# Reading a nanobody's interface with acyl carrier protein

The starting design is a nanobody that sits across helices and loops of a Streptomyces acyl carrier protein, mainly using its CDR2 and CDR3 loops.

Target sequence: MNTDTTRDKVESELRALLTERFEVPAELITPQAHVFGDLGLDSVDLMSAVAIMEERHQLTVSDKDLENLLVIGGIIDHFTELLERT

Starting design: QWQLVESGGGLVQAGGSLRLSCTASGFTISGLTSAWYRQTAGNEREWVAFIENLGFIYYAKSVKGRFTISRDNAKNTVYLQMNSLKPEDTAVYYCATIERNRPRRTGKSYWGQGTPVTVSS

Structure prediction before any mutation:
């Protein structure tokens, strides 16, 4: 089996988190999906998902960047960027 | 039967202000997510502002500092105060109410009919 790209790994991990822990139907999880508007989650759900990803990857997402983490594709891109820097 | 009705749109000069209103009937908006979106011809609808169901407020980068979303639960109404308007703010503005996905919710969104806003230079 080939090695997944960092982005593919982040996407797979986030998708599993949303479906398994947050009970989001998998079909709603698209790159354009808005956490509040399309997935029907709240700010506590968002903060929890981010905190789990931070702990798993030993990263910190700045407060400034959190305001931009409302769309699934953007979340994946941001974590990918952080991981590729370290 | 539920309904969301937007009002307050119209024609305004650049630099001016408008206040949009969205009144819900047939359901209570308290505890739900309230949102404003906008759409220009030929483009996808874009989000503008949210009050998510716990009361935290988020703005799109292009409107932060100029627009203010608020909610009056007693009047079952959400507002969008738009200041320092620019021609690029010209759009049809829609209010939306979103059910929380959890617990056992569908995450459905409910939309008004839209109110057009035109900002002339």
């Amino acid at each position: 089996m080939n090695t997944d790209t960092t982005r593919d790994k982040v996407e797979s991990e986030l998708r599993a988190l949303l479906t398994e822990r947050f009970e989001v139907p998998a079909e709603l999880i698209t790159p354009q999906a808005h956490v509040f508007g399309d997935l029907g989650l709240d700010s506590v759900d968002l903060m929890s998902a981010v905190a789990i990803m931070e702990e798993r990857h030993q990263l910190t997402v700045s407060d400034k960047d959190l305001e931009n983490l409302l769309v699934i594709g953007g979340i994946i891109d941001h974590f990918t960027e952080l991981l590729e820097r370290t | 039967q539920w309904q969301l009705v937007e009002s307050g749109g119209g024609l305004v000069q650049a630099g001016g202000s408008l206040r949009l209103s969205c009144t819900a009937s047939g359901f209570t908006i308290s505890g739900l997510t309230s949102a404003w979106y906008r759409q220009t011809a030929g483009n996808e609808r874009e989000w503008v502002a949210f009050i998510e169901n716990l009361g935290f407020i988020y703005y799109a980068k292009s409107v932060k500092g100029r627009f203010t979303i608020s909610r009056d639960n007693a009047k079952n109404t959400v507002y969008l105060q738009m200041n320092s308007l620019k021609p690029e703010d010209t759009a049809v503005y829609y209010c939306a109410t979103i059910e929380r996905n959890r617990p056992r919710r569908t995450g459905k969104s409910y939309w008004g009919q839209g109110t057009p806003v035109t900002v002339s230079s």

The binder's W47, F50 and Y58 cover a patch formed by the target's H34, F36 and L70. The binder's E52, L54 and F56 gather around the target's D42, S43 and V44, while CDR3 arginines reach the acidic target residues D42 and D45.

Numbering is sequential along each chain, with no antibody scheme. All structures and outcomes here come from computation rather than measurement.

## 1. L to P at position 54

What happens when proline replaces this CDR2 leucine?

Prediction: The change is very harmful to modelled binding. L54 rests against the target's D42 and V44, whereas the proline mutant cannot be placed reliably. Proline has less reach and restricts the backbone, and either effect could unsettle the loop. Leucine stays.

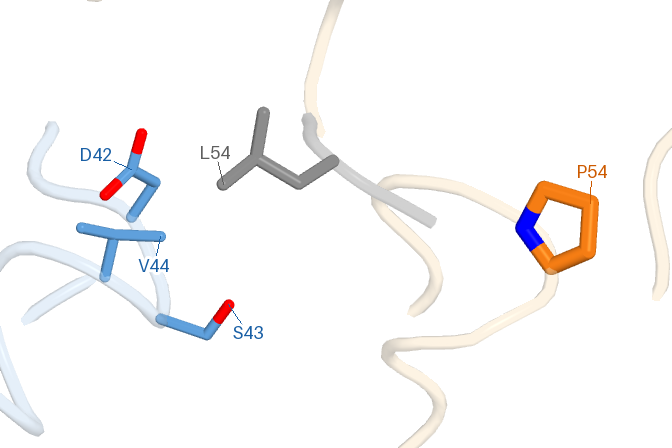
L to P at position 54, overlaid on the earlier pose, with the old side chain gray, the new one orange and target residues D42, S43 and V44 blue. Here and below, any dashes link polar atoms that lie close in one sampled model; the text follows the consensus of the predictions, so the two can differ.

## 2. N to K at position 53

How does a longer, positive side chain fare here in CDR2?

Prediction: Computed binding goes up sharply. N53 only grazes the target's L41 and D42, but K53 lies against D42 and hydrogen-bonds to the target's G40 backbone. Its reach and charge plausibly suit this acidic area. Among other shifts, the binder's R100 trades its salt bridges for a bond to the target's D38 backbone. This mutant becomes the working design.

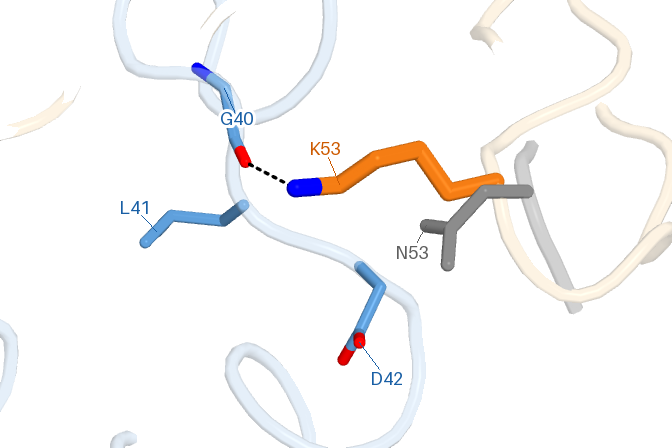
N to K at position 53, with target residues G40, L41 and D42.

## 3. F to H at position 50

What follows from exchanging one CDR2 ring for another?

Prediction: The modelled interaction gets much weaker. F50 presses on the target's H34, F36 and G37, and with histidine no dependable arrangement emerges. A smaller, more polar ring probably covers this patch poorly. F50 is kept.

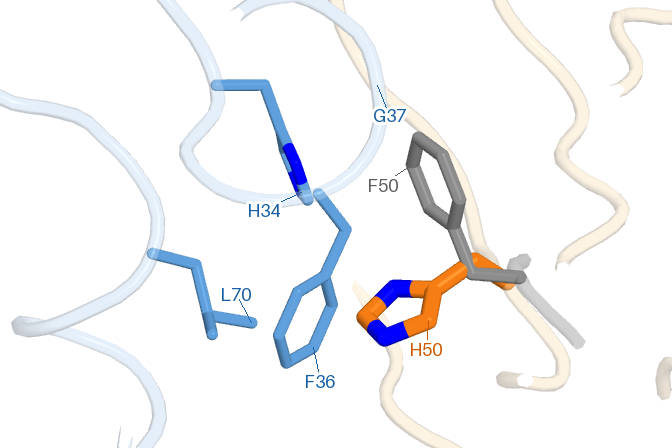
F to H at position 50, with target residues H34, F36, G37 and L70.

## 4. Y to L at position 59

Does it matter whether this CDR2 residue is aromatic?

Prediction: Leucine is expected to be highly damaging. Y59 has no consistent contact with the target, yet the mutant's placement becomes uncertain. The contacts do not explain this, though tyrosine may support the nanobody's own structure. It remains.

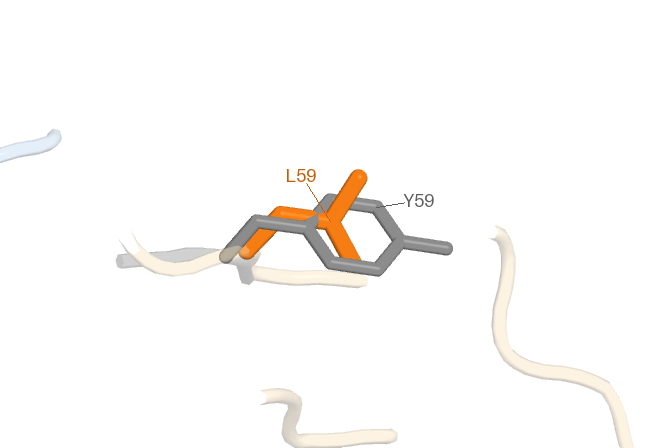
Y to L at position 59, with no target residue near enough to draw.

## 5. I to Y at position 98

What does an aromatic ring do at this CDR3 position?

Prediction: It is advantageous for computed binding. Both residues lie against the target's G37. Elsewhere, the binder's T33 gains contact with the target's F36, and the binder's R105 loses a salt bridge to the target's D45. A flat ring may cover the backbone around glycine better, although the contacts leave the cause open. Y98 joins the working design.

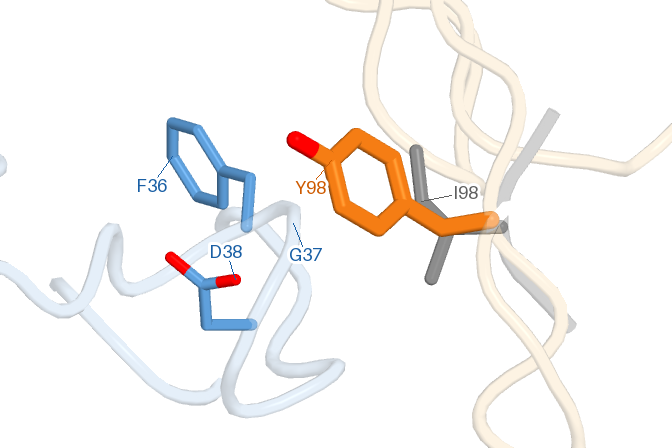
I to Y at position 98, with target residues F36, G37 and D38.

## 6. R to F at position 104

Suppose this CDR3 arginine becomes hydrophobic: which way does binding move?

Prediction: Computed binding goes down steeply. R104 merely brushes the target's E23 and P25, but the mutant has no well-defined position on the target. Such light contacts explain little; perhaps losing a positive charge near an acidic surface matters. Arginine stays.

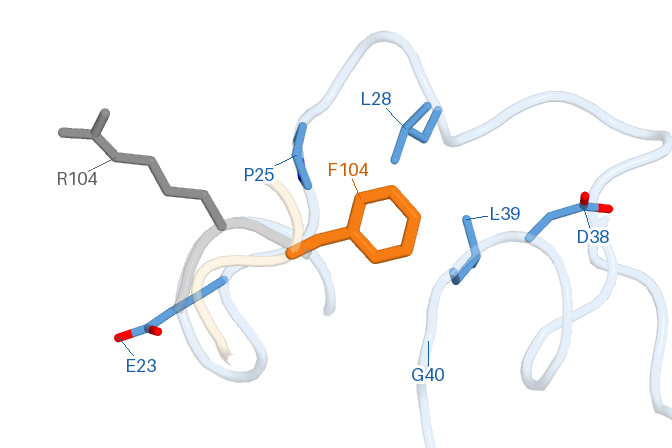
R to F at position 104, with target residues including E23 and P25.

## 7. Y to N at position 58

How does a small amide compare with this CDR2 tyrosine?

Prediction: Expected binding is far weaker. Y58 touches the target's F36 and L70 and hydrogen-bonds to its S43. With asparagine, the complex cannot be modelled with confidence. The amide can form hydrogen bonds but probably lacks the reach and surface to replace the ring. Y58 is retained.

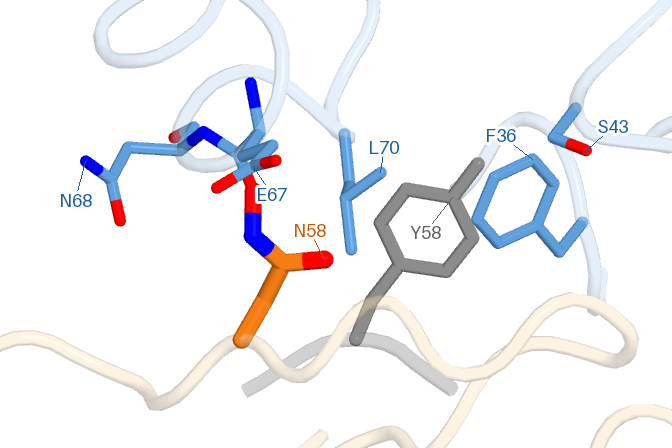
Y to N at position 58, with target residues including F36, S43 and L70.

## 8. L to K at position 54

What if this CDR2 position carries a positive charge?

Prediction: The modelled interaction weakens greatly. Lysine keeps leucine's contacts with the target's D42 and V44 and adds a salt bridge to D42, so the contacts alone do not explain the loss. Partly burying a charge beside valine may cost more than the bridge repays. The working design keeps L54.

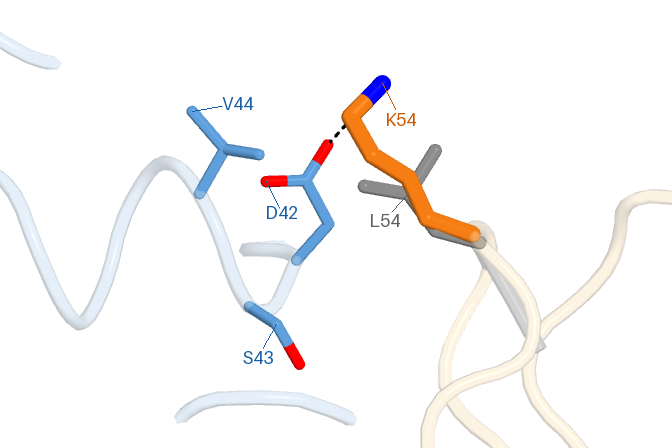
L to K at position 54, with target residues D42, S43 and V44.

## 9. L to W at position 54

And what about a larger hydrophobic residue in the same place?

Prediction: Tryptophan is expected to be very harmful. Leucine's fit against the target's D42 and V44 gives way to an uncertain complex. Alongside proline and lysine, this suggests a preference for a medium-sized, nonpolar side chain on an unrestricted backbone. Leucine stays.

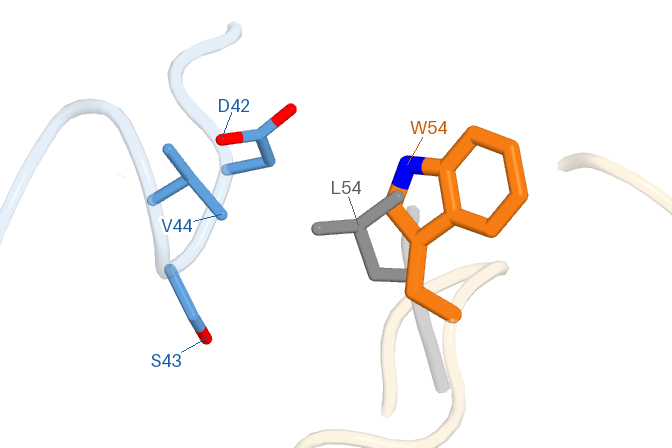
L to W at position 54, overlaid on the earlier pose, with target residues D42, S43 and V44.

## 10. K to R at position 53

Does the kind of positive group matter at this CDR2 site?

Prediction: Arginine is tolerated, with computed binding about level. It preserves lysine's contacts with the target's G40 and D42 and adds salt bridges to D42 and D45. The binder's R100 and R105 lose contacts, however, which may offset the gain. K53 remains in the working design.

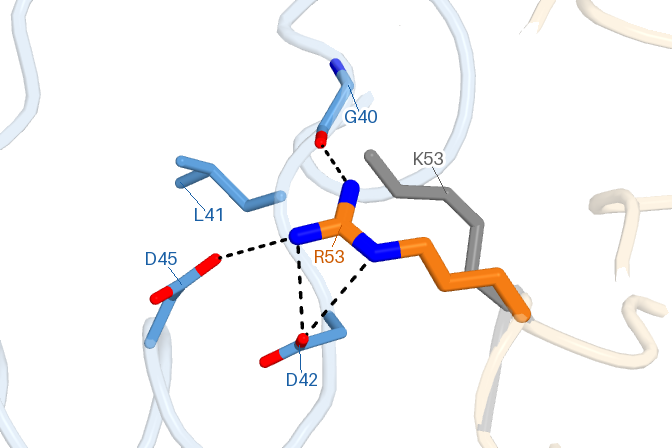
K to R at position 53, with target residues G40, L41, D42 and D45.

## 11. R to K at position 105

How does the reverse exchange play out in CDR3?

Prediction: Computed binding goes down a long way. R105 hydrogen-bonds to the target's backbone at F22 and G40 and leans on its V24 and P25. Lysine only skims P25, and the binder's R100 loses contacts too. Charge alone seems unable to replace arginine's broad hydrogen-bonding tip. R105 stays.

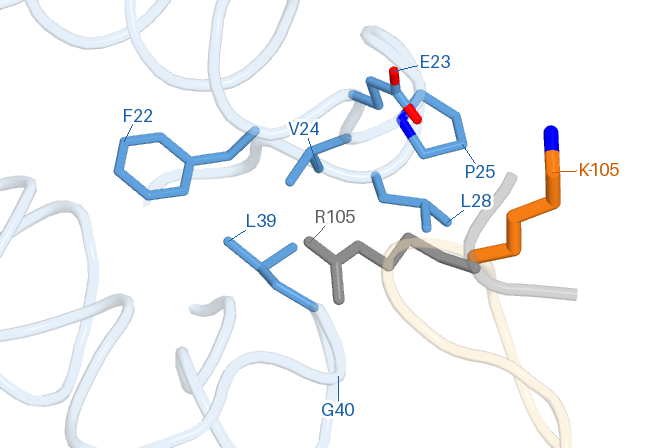
R to K at position 105, with target residues including F22, V24, P25 and G40.

## 12. R to Y at position 105

What does tyrosine make of the same position?

Prediction: Modelled binding is weaker, though the drop is smaller than with lysine. Tyrosine gives up arginine's contacts with the target's F22 and V24, lies against its P25, L28, L39 and G40, and bonds to its backbone from D38 to G40. These contacts may only partly repay the lost charge and the contacts that the binder's E52 and R100 lose. Arginine is kept.

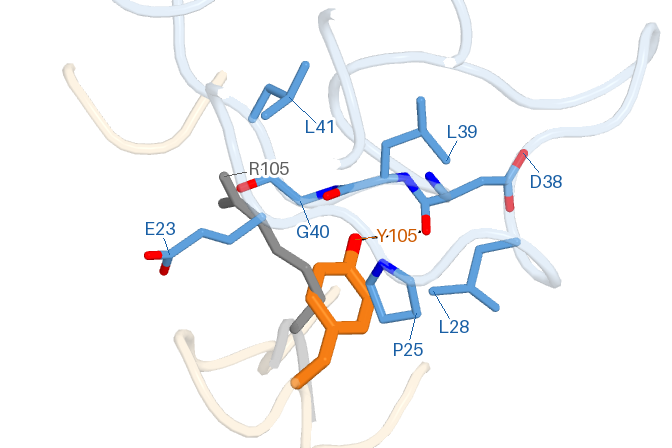
R to Y at position 105, with target residues including P25, L28, D38, L39 and G40.

## 13. T to D at position 33

What is the effect of an acidic residue in CDR1?

Prediction: It is severely damaging to computed binding. T33 sits against the target's F36, while the aspartate mutant finds no convincing placement. A carboxylate is probably a poor neighbor for that nonpolar ring. Threonine remains.

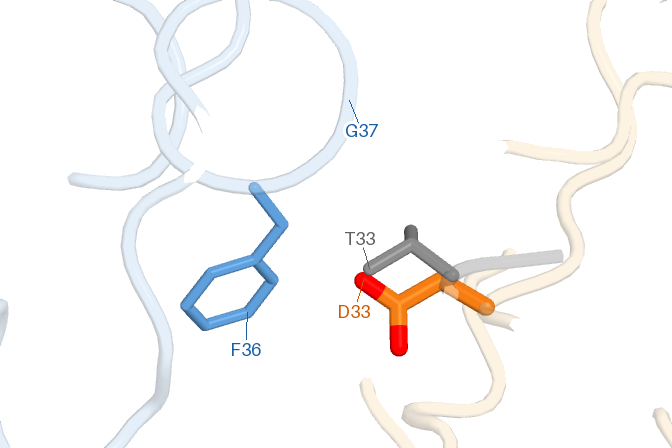
T to D at position 33, with target residues F36 and G37.

## 14. E to W at position 52

What happens if this CDR2 acid becomes a large, neutral ring?

Prediction: The modelled interaction gets far weaker. Despite lying near the like-charged target residue D42, E52 touches the target's F36 and hydrogen-bonds to the backbone and side chain of its S43. Tryptophan leaves the binding arrangement unresolved, perhaps through crowding and the loss of those bonds. E52 stays.

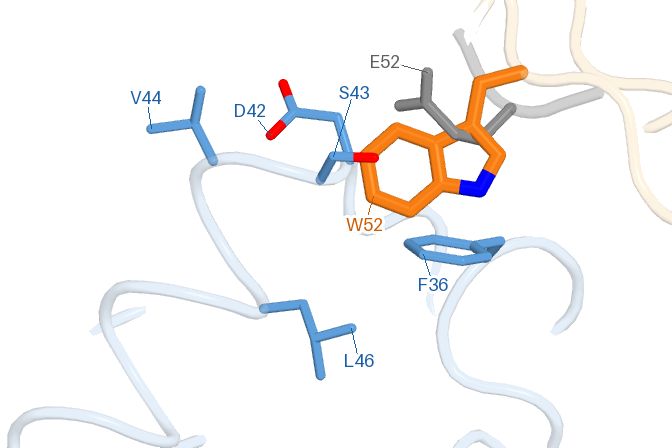
E to W at position 52, overlaid on the earlier pose, with target residues including F36, D42 and S43.

## 15. G to V at position 107

What comes of giving this CDR3 position a side chain?

Prediction: Valine is expected to be helpful. Glycine makes no lasting contact, whereas valine meets the target's L28 and D38, plausibly filling unused space. The binder's R100 moves its hydrogen bonding to the target's F22 and E23 backbone, while the binder's R105 loses its backbone bonds. V107 enters the working design.

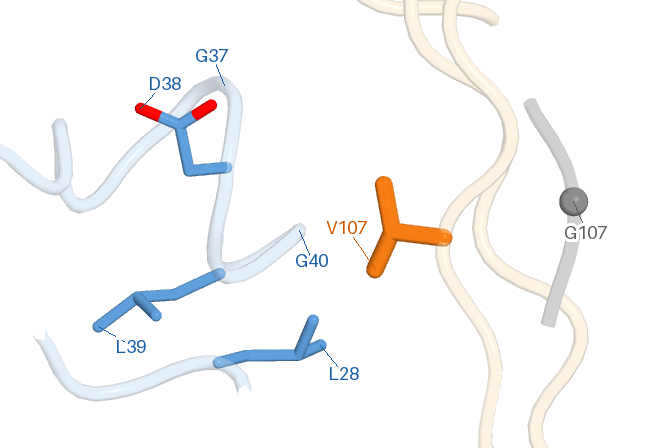
G to V at position 107, with target residues including L28 and D38.

## 16. E to H at position 52

How does a polar ring compare with glutamate in CDR2?

Prediction: Computed binding falls sharply. E52 hydrogen-bonds to the target's S43, but the histidine mutant yields no trustworthy complex. Since both rings fare badly, glutamate's shape and bonding probably outweigh any repulsion from the target's D42. Glutamate is retained.

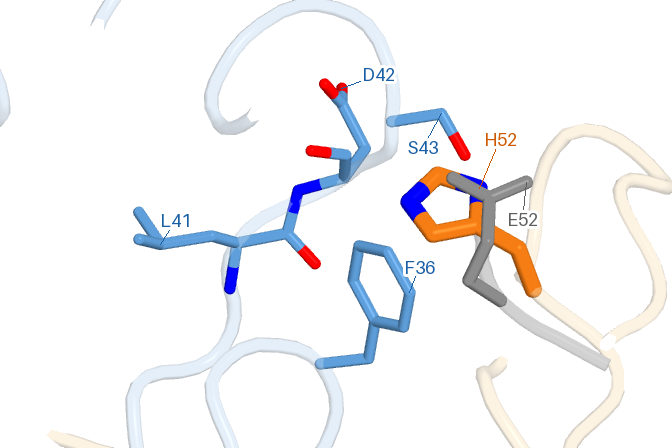
E to H at position 52, overlaid on the earlier pose, with target residues F36, L41, D42 and S43.

## What the target asks of a binder

The highest-ranked design carries K53, Y98 and V107. Its interface is modelled with confidence, and its predicted binding is much stronger than that of the starting design.

Final design: QWQLVESGGGLVQAGGSLRLSCTASGFTISGLTSAWYRQTAGNEREWVAFIEKLGFIYYAKSVKGRFTISRDNAKNTVYLQMNSLKPEDTAVYYCATYERNRPRRTVKSYWGQGTPVTVSS

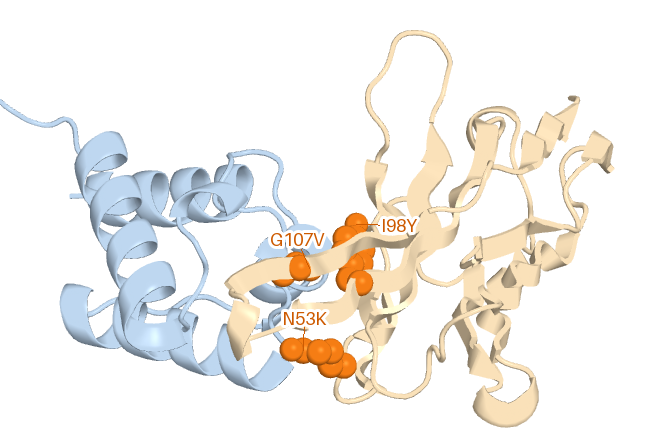
The final complex, with the target pale blue, the binder pale orange and side chains that differ from the start as orange spheres.

The predictions favor large aromatic surfaces from the binder's F50 and Y58 around the target's F36, with an uncharged T33 alongside. Facing the target's G40 to V44 stretch, they favor a hydrogen-bonding glutamate at binder position 52, lysine or arginine at 53, and leucine at 54. In CDR3, they prefer tyrosine at 98 over the target's G37, valine at 107 against its L28 and D38, and arginines at binder positions 104 and 105.

They argue against smaller polar residues at binder positions 50 and 58, an acid at 33, rings at 52, and proline, positive charge or extra bulk at 54. They also counsel caution in reading contacts: an added salt bridge need not strengthen predicted binding, and binder residues with little direct contact, such as Y59 and R104, can still be costly to replace.